Client: What is the starting design, and how does it sit on its target?

Consultant: It is an antibody Fv against a bacterial cupin domain-containing protein. All the structures and effects here are a prediction model's expectations, and real binding may differ.

Client: The target sequence is: MPLLHATDHQSFDIPGTRFTGLAAPSRGASETATWRLNVQPGTAGTPHRVTREEIFVALSGTAQATLNGEVLDIPAGDTLIVPASSTFALANPYDAPFEAIAIFPVGGEFVVGDAAPFTLPWAR

The starting design, numbered sequentially along each chain, is: VH: EVQLVQSGPELKKPGASVKVSCKASGYTFTTSGLNWVRQAPGQGLEWMGWIRTYSGKPTYADDFKGRFVFSLDTSVSTAYLQISSLKAEDTAVYYCERMSWDNNWGQGTLVTVSS VL: DIQVTQSPSSLSASVGDRVTITCITSTDIESLFNWYQQKPGKVPKLLISGARILHPGVPSRFSGSGSGTDFTLTISSLQPEDVATYYCLQFYNKPQTFGQGTKVEIK

Predicted complex (target, then binder):
């Protein structure tokens, strides 16, 4: 079904972060996955490498990204392009929740440390 | 690589004080909060509270308001748990734990309180 | 405060058995719920976050289900290395609350 209703979205919770699946292969998207993220104050990012380009569109609050060793703030209204093969972490050291939309190609994977690459549950 | 290294075991008398340290490395210390978790011998895990490393603001579970104080020294990327007026029931392993999905725990610090 | 009631407190099962551990919360916590494994003499290790998300590197025989108030950890085929105490944690509200633990042994 091409129109995906907000009431049917699934949430995926990890410590300090809620991901809301929007578009994904399991919901009929063939090329692009999207999800919303809400990152609570004091949440550390997990350093990882992305196998494909990932884009974040910031909606509210501010996050602190580490992208290939460079630290930058992502305030609401900004867009961050995380190039393929980048090392990336997204944290919220600040006092307000950070919300964003993430965009990532179907089949893109995360690599954490020396573990095997995996697809994100909210992008399957 | 993210690591949390805690100070060594402590043997104390009732009424004394102890300060447990938790030194962080492998990430920017102020980017994440730290939880403190207690485990008495043979018992389960108990959340004590957490401290936001950006602001230094602690939050305590009700049972830990008073004699338990969380603090930081950001210049050495270290969090502290201080326990004053030690009681025998404070005997436990105390863990620091980073608020993150990659699940970083300190190795634990045994505090033994006995007369 | 949100109470978390974990059962059973202990169990003994044979290698290959299916093992189920449950936690019930005193209020609806959506899926803000984790499972931890603590092997003897070791620090706790995150197995499952958000009730159902398998942590990277955790064997696929572990799974989690549930939302709201009733949560289940399942080990589909118990292995000798799974001897541990298992804890659930609600993180919907502070104070966060662990279940009392389930000690799993091989018989």
């Amino acid at each position: 079904m091409p129109l995906l209703h907000a009431t049917d979205h699934q949430s995926f919770d990890i410590p300090g972060t809620r991901f809301t699946g929007l578009a994904a292969p399991s919901r009929g998207a063939s090329e692009t996955a999207t999800w919303r993220l809400n990152v609570q104050p004091g949440t550390a990012g997990t350093p990882h490498r992305v196998t494909r380009e990932e884009i974040f569109v910031a909606l509210s609050g501010t996050a602190q990204a580490t992208l290939n060793g460079e630290v930058l703030d992502i305030p609401a209204g900004d867009t961050l392009i995380v190039p393929a093969s980048s090392t990336f972490a997204l944290a919220n050291p600040y006092d307000a929740p950070f919300e964003a939309i993430a965009i990532f190609p179907v089949g893109g994977e995360f690599v954490v440390g020396d573990a095997a690459p995996f697809t994100l549950p909210w992008a399957r | 690589e993210v690591q949390l290294v805690q100070s060594g075991p402590e043997l104390k008398k009732p009424g004394a004080s102890v300060k447990v340290s938790c030194k962080a490395s492998g990430y920017t210390f102020t980017t994440s909060g730290l939880n403190w978790v207690r485990q008495a011998p043979g018992q389960g895990l108990e959340w004590m509270g957490w401290i936001r490393t950006y602001s230094g603001k602690p939050t305590y579970a009700d049972d830990f308001k008073g004699r338990f104080v969380f603090s930081l020294d950001t210049s050495v990327s270290t969090a502290y748990l201080q326990i004053s007026s030690l009681k025998a029931e404070d005997t436990a392993v105390y863990y620091c734990e980073r608020m993150s999905w990659d699940n970083n725990w300190g190795q634990g610090t045994l505090v033994t309180v006995s007369s | 405060d949100i109470q978390v009631t974990q059962s059973p407190s202990s169990l003994s099962a044979s290698v290959g058995d299916r093992v189920t551990i449950t936690c019930i919360t005193s209020t609806d916590i959506e899926s803000l719920f984790n499972w931890y494994q603590q092997k003897p003499g070791k620090v706790p290790k995150l197995l499952i976050s958000g009730a159902r998300i398998l942590h990277p590197g955790v064997p696929s025989r572990f799974s989690g289900s549930g939302s709201g108030t009733d949560f289940t950890l399942t080990i589909s085929s118990l292995q000798p290395e799974d001897v541990a105490t298992y804890y659930c944690l609600q993180f919907y509200n502070k104070p966060q609350t662990f279940g009392q633990g389930t000690k799993v042994e091989i018989k």

Consultant: The light chain lies along the target's strand from S11 to I14 and reaches target R18. The heavy chain covers the target's loops at G42 to T46 and P93 to D95, while its third binding loop, CDR-H3, also meets target I14, P15 and F118.

Client: What does light-chain E30Q do?

Consultant: It makes the design less likely to bind, by the model. The glutamate in CDR-L1 forms a salt bridge with target R18. Glutamine keeps a hydrogen bond there but has no charge, which probably explains the decline. Heavy-chain M99 also loses touch with target T43. The starting design remains the running best.

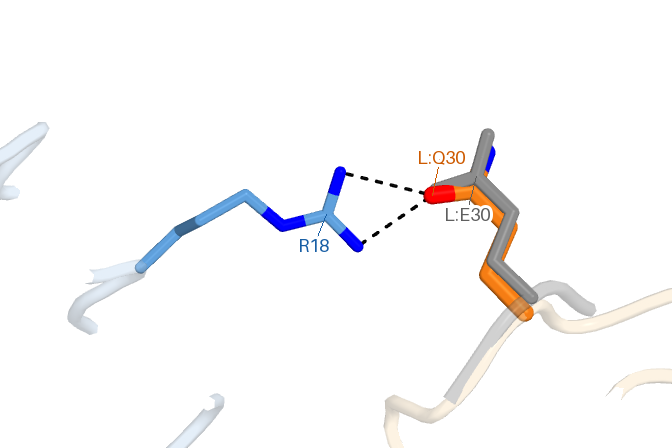
Light-chain E30Q is shown beside target R18, with the old side chain gray, the new one orange and target residues blue. In every panel, a dashed line is a polar contact in that particular model; the text follows the consensus of the predictions, so the two can differ.

Client: What about heavy-chain W101F?

Consultant: By the model, binding becomes far less likely. This CDR-H3 tryptophan rests against target I14, P15 and F118, a nonpolar patch assembled from distant parts of the sequence. With phenylalanine, the model cannot place the antibody reliably. The smaller ring may be unable to span that patch, so tryptophan stays.

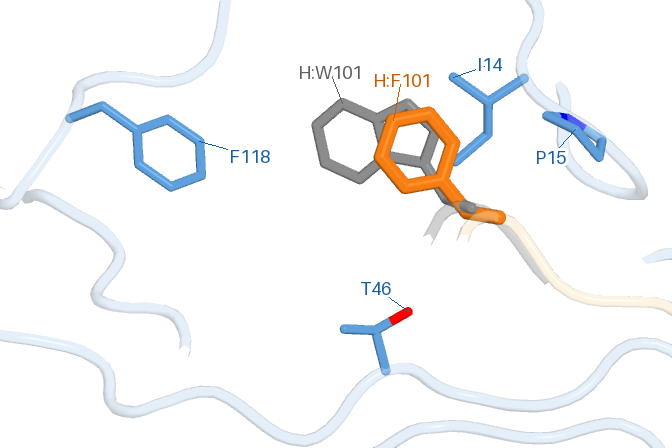
Heavy-chain W101F is shown with target I14, P15, T46 and F118.

Client: And light-chain G50D?

Consultant: The model rates it far less likely to bind. The glycine in CDR-L2 makes a backbone-to-backbone hydrogen bond with target D13, and the variant has no dependable binding position. Such a close approach probably leaves little room for a side chain, and a negative charge near target D13 could add to the difficulty. Glycine is kept.

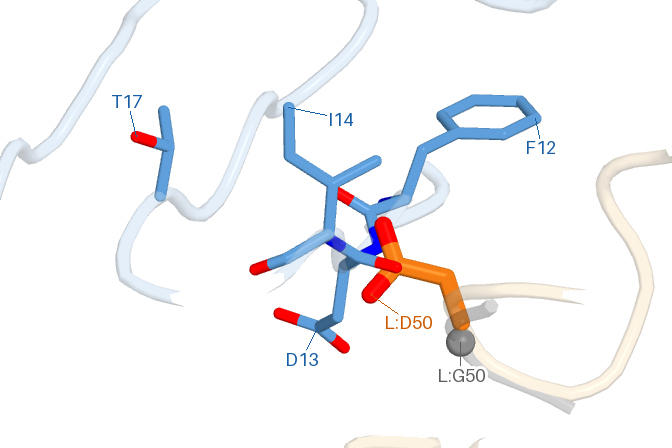
Light-chain G50D is laid onto the earlier design's pose, with target F12, D13, I14 and T17.

Client: How does heavy-chain S32V fare?

Consultant: It too is far less likely to bind, by the model. The CDR-H1 serine sits against target A44, and with valine no convincing complex emerges. Valine might seem a natural partner for alanine, but its branch may crowd this spot, or the serine hydroxyl may support the antibody's loop. The mutation is dropped.

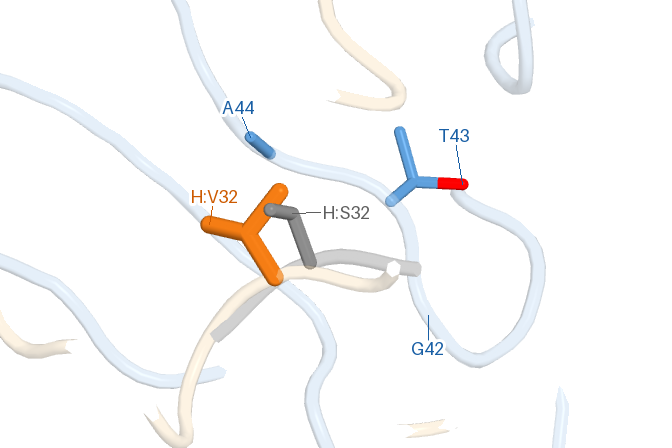
Heavy-chain S32V is shown with target G42, T43 and A44.

Client: What happens with heavy-chain Y54R?

Consultant: The design is about as likely to bind as before, by the model. The tyrosine in CDR-H2 lies against target P93 and Y94, and arginine does the same. Its long chain and flat end can plausibly stand in for a ring on this surface. With nothing gained, the running best keeps tyrosine.

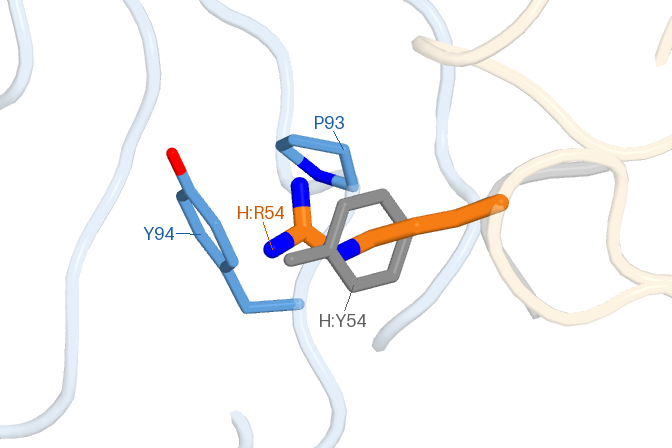
Heavy-chain Y54R is shown with target P93 and Y94.

Client: What does the step to heavy-chain T31S bring?

Consultant: A design that is more likely to bind, by the model. The CDR-H1 threonine only grazes the target, around G42 to A44, Q64 and A91 to P93. Serine brushes the same residues except target G42, and heavy-chain M99 loses its contact with target T43. These contacts do not explain the gain, though removing a methyl group might let the loop settle more comfortably. This becomes the running best.

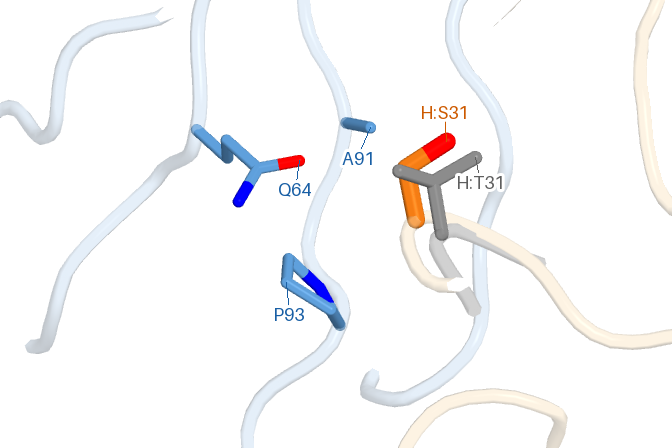
Heavy-chain T31S is shown with target Q64, A91 and P93.

Client: Building on that, what about heavy-chain R52K?

Consultant: The model finds it less likely to bind. In the running best, this CDR-H2 arginine leans on target P41 and G42, hydrogen-bonds to the backbone of target P93 and Y94, and forms a salt bridge with target D95. Lysine keeps only the salt bridge. Positive charge alone seems insufficient: arginine's broad guanidinium group can serve several partners at once. Arginine stays.

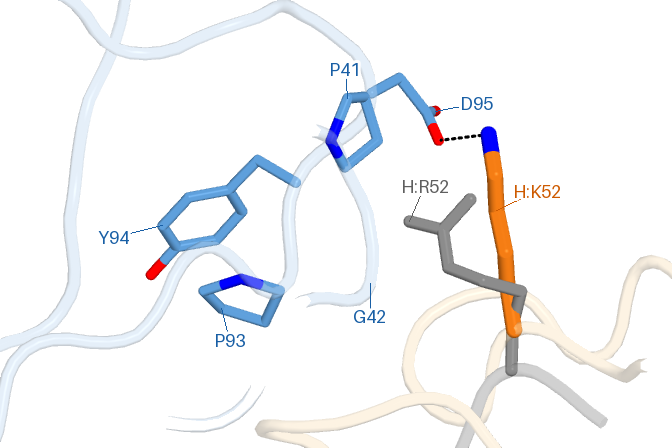
Heavy-chain R52K is shown with target P41, G42, P93, Y94 and D95.

Client: And light-chain F91P?

Consultant: That leaves the design less likely to bind, by the model. The CDR-L3 phenylalanine lightly touches target I14 and P15, whereas proline makes no consistent contact. Light-chain L46 now meets target P15, and light-chain S49 gains a hydrogen bond to the backbone of target D13. However, heavy-chain R52 loses target P41, G42 and its bond to the P93 backbone. This suggests that the ring helps set how the whole antibody sits, and it is retained.

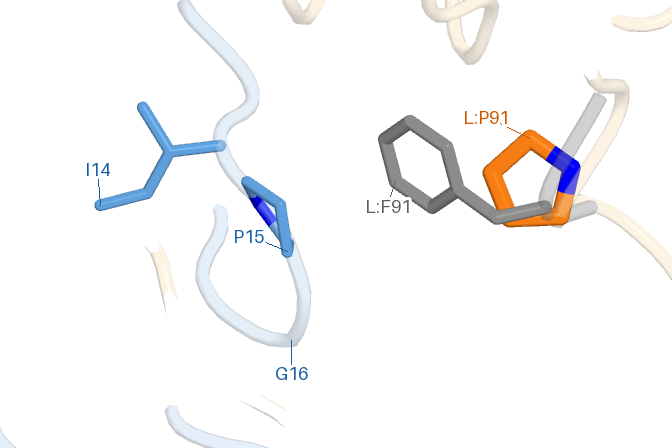
Light-chain F91P is shown with target I14, P15 and G16.

Client: What does light-chain S49A do?

Consultant: Binding is far less likely, by the model. This framework serine, just before CDR-L2, touches target I14, and so does alanine. Across the interface, heavy-chain R52 loses the same contacts as in the previous step, but that hardly accounts for so large a drop. The hydroxyl may have a structural role that the target contacts do not reveal. Serine stays.

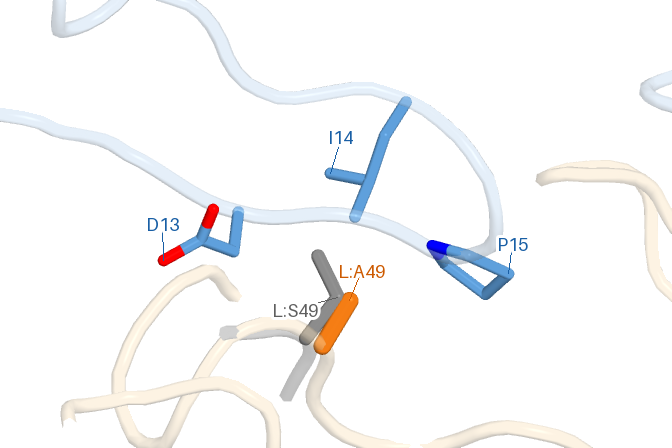
Light-chain S49A is shown with target D13, I14 and P15.

Client: How about heavy-chain Y54I?

Consultant: The model makes it less likely to bind than the running best. Isoleucine still meets target P93 and Y94, as tyrosine does, but nearby heavy-chain R52 slips away from target P41 and G42. Since arginine is tolerated at heavy-chain position 54, a ring is not required. A long side chain with a flat end may simply fit better than a short, branched one. Tyrosine is kept.

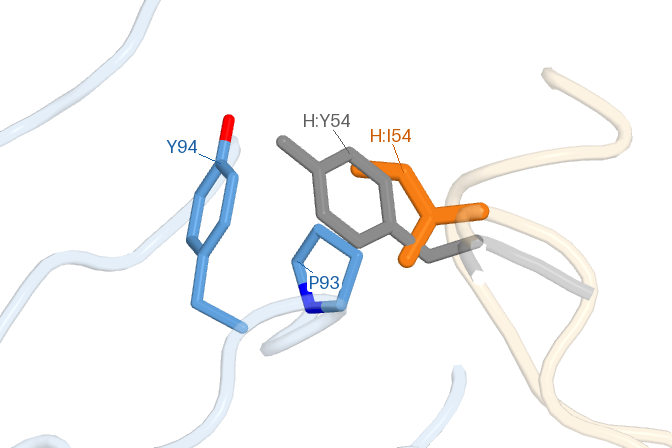
Heavy-chain Y54I is shown with target P93 and Y94.

Client: What comes of light-chain I53K?

Consultant: The design becomes far less likely to bind, by the model. This CDR-L2 isoleucine nestles against target F12, and with lysine the model finds no trustworthy arrangement. A charged amine is probably a poor replacement for a hydrocarbon surface beside that ring. The running best is unchanged.

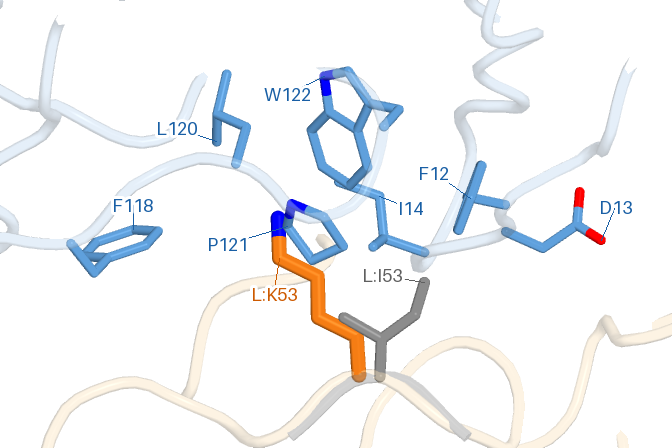
Light-chain I53K is laid onto the earlier design's pose, with target F12, D13, I14, F118 and L120 to W122.

Client: And light-chain G50N?

Consultant: By the model, it is far less likely to bind. In place of glycine's backbone hydrogen bond to target D13, there is again no reliable complex. Asparagine is neutral yet fares like aspartate, so charge cannot be the whole explanation. Lack of space, or a backbone shape that favors glycine, would fit both results. Glycine stays.

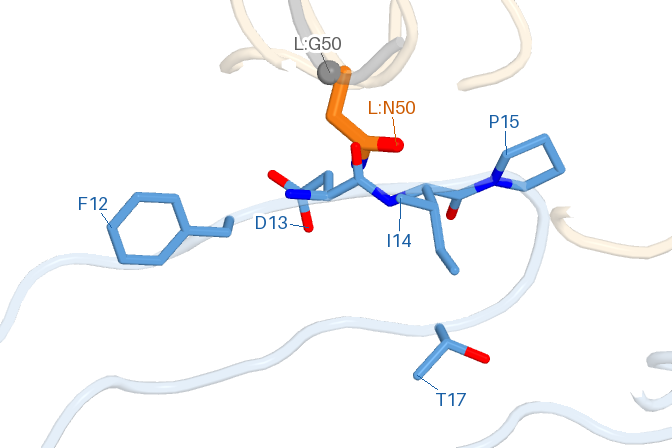
Light-chain G50N is laid onto the earlier design's pose, with target F12, D13, I14, P15 and T17.

Client: What does heavy-chain G33A do?

Consultant: It makes binding more likely, by the model. The CDR-H1 glycine has a backbone-to-backbone hydrogen bond with target G42. Alanine preserves it and adds a methyl group against that same residue, while heavy-chain M99 regains contact with target G42 and T43. The methyl probably fills a small gap and may steady the loop. The design carrying heavy-chain T31S and G33A is now the running best.

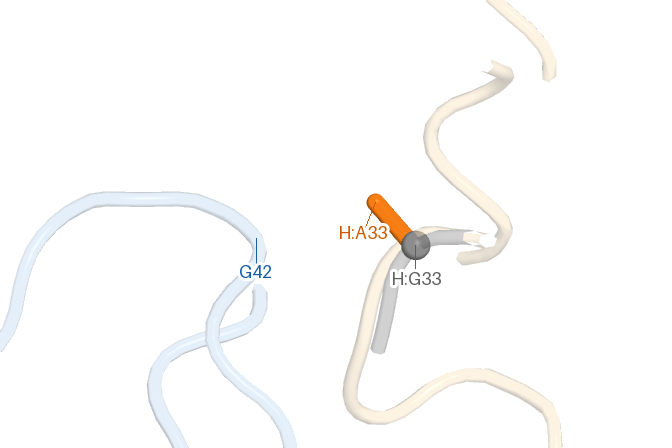
Heavy-chain G33A is shown with target G42.

Client: What about light-chain S49E?

Consultant: The model judges it far less likely to bind. Serine lies against target I14, whereas glutamate leaves the antibody's position uncertain. A long, charged side chain probably fits poorly beside that nonpolar residue. Given the alanine result, both serine's small size and its hydroxyl may matter. The mutation is not carried forward.

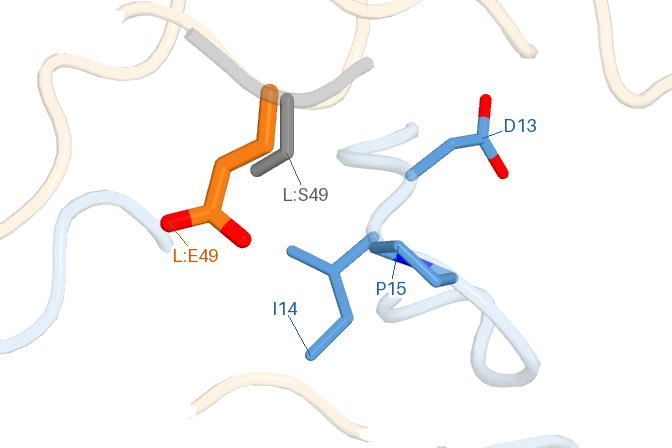
Light-chain S49E is shown with target D13, I14 and P15.

Client: And heavy-chain R98T?

Consultant: It is neither more nor less likely to bind, by the model. The arginine at the start of CDR-H3 contacts target A44 and hydrogen-bonds to the backbone of target G45. Threonine loses that bond and only skims target A44, while heavy-chain M99 gains contact with target G16. The new contact may offset the loss, or the arginine may contribute little. The running best keeps arginine.

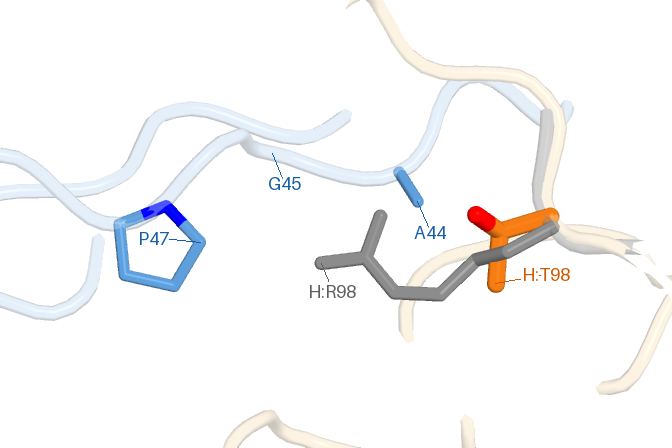
Heavy-chain R98T is shown with target A44, G45 and P47.

Client: Which design comes out best overall?

Consultant: The one with heavy-chain T31S and G33A. By the model, it is far more likely to bind than the starting design, and its interface is predicted with confidence. Its sequence is: VH: EVQLVQSGPELKKPGASVKVSCKASGYTFTSSALNWVRQAPGQGLEWMGWIRTYSGKPTYADDFKGRFVFSLDTSVSTAYLQISSLKAEDTAVYYCERMSWDNNWGQGTLVTVSS VL: DIQVTQSPSSLSASVGDRVTITCITSTDIESLFNWYQQKPGKVPKLLISGARILHPGVPSRFSGSGSGTDFTLTISSLQPEDVATYYCLQFYNKPQTFGQGTKVEIK

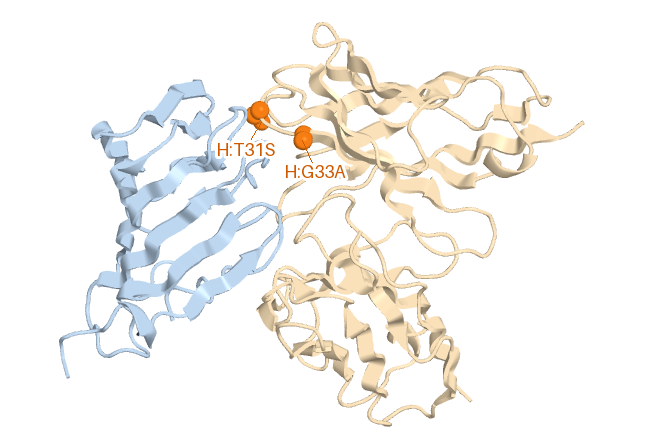
The whole final complex is shown with the target pale blue, the binder pale orange and the side chains that differ from the start as orange spheres.

Client: So what does this target want from a binder?

Consultant: The predictions favor a close fit along the target's strand around D13, with glycine at light-chain 50, serine at light-chain 49 and nonpolar isoleucine at light-chain 53 against target F12. The patch at target I14, P15 and F118 favors the large tryptophan at heavy-chain 101, with phenylalanine at light-chain 91 nearby.

Against the target's G42 to A44 loop, they favor small residues: serine at heavy-chain 31 and 32, and alanine at 33. They also favor glutamate at light-chain 30 for target R18, and arginine at heavy-chain 52 for target D95 and the neighboring backbone. There is some freedom at heavy-chain 54, which accepts tyrosine or arginine, and at heavy-chain 98, which accepts arginine or threonine.

The changes to avoid, by the model, are added bulk or charge at light-chain 49 and 50, loss of the hydroxyl at light-chain 49, lysine at light-chain 53, a smaller ring at heavy-chain 101, and branched side chains at heavy-chain 32 and 54.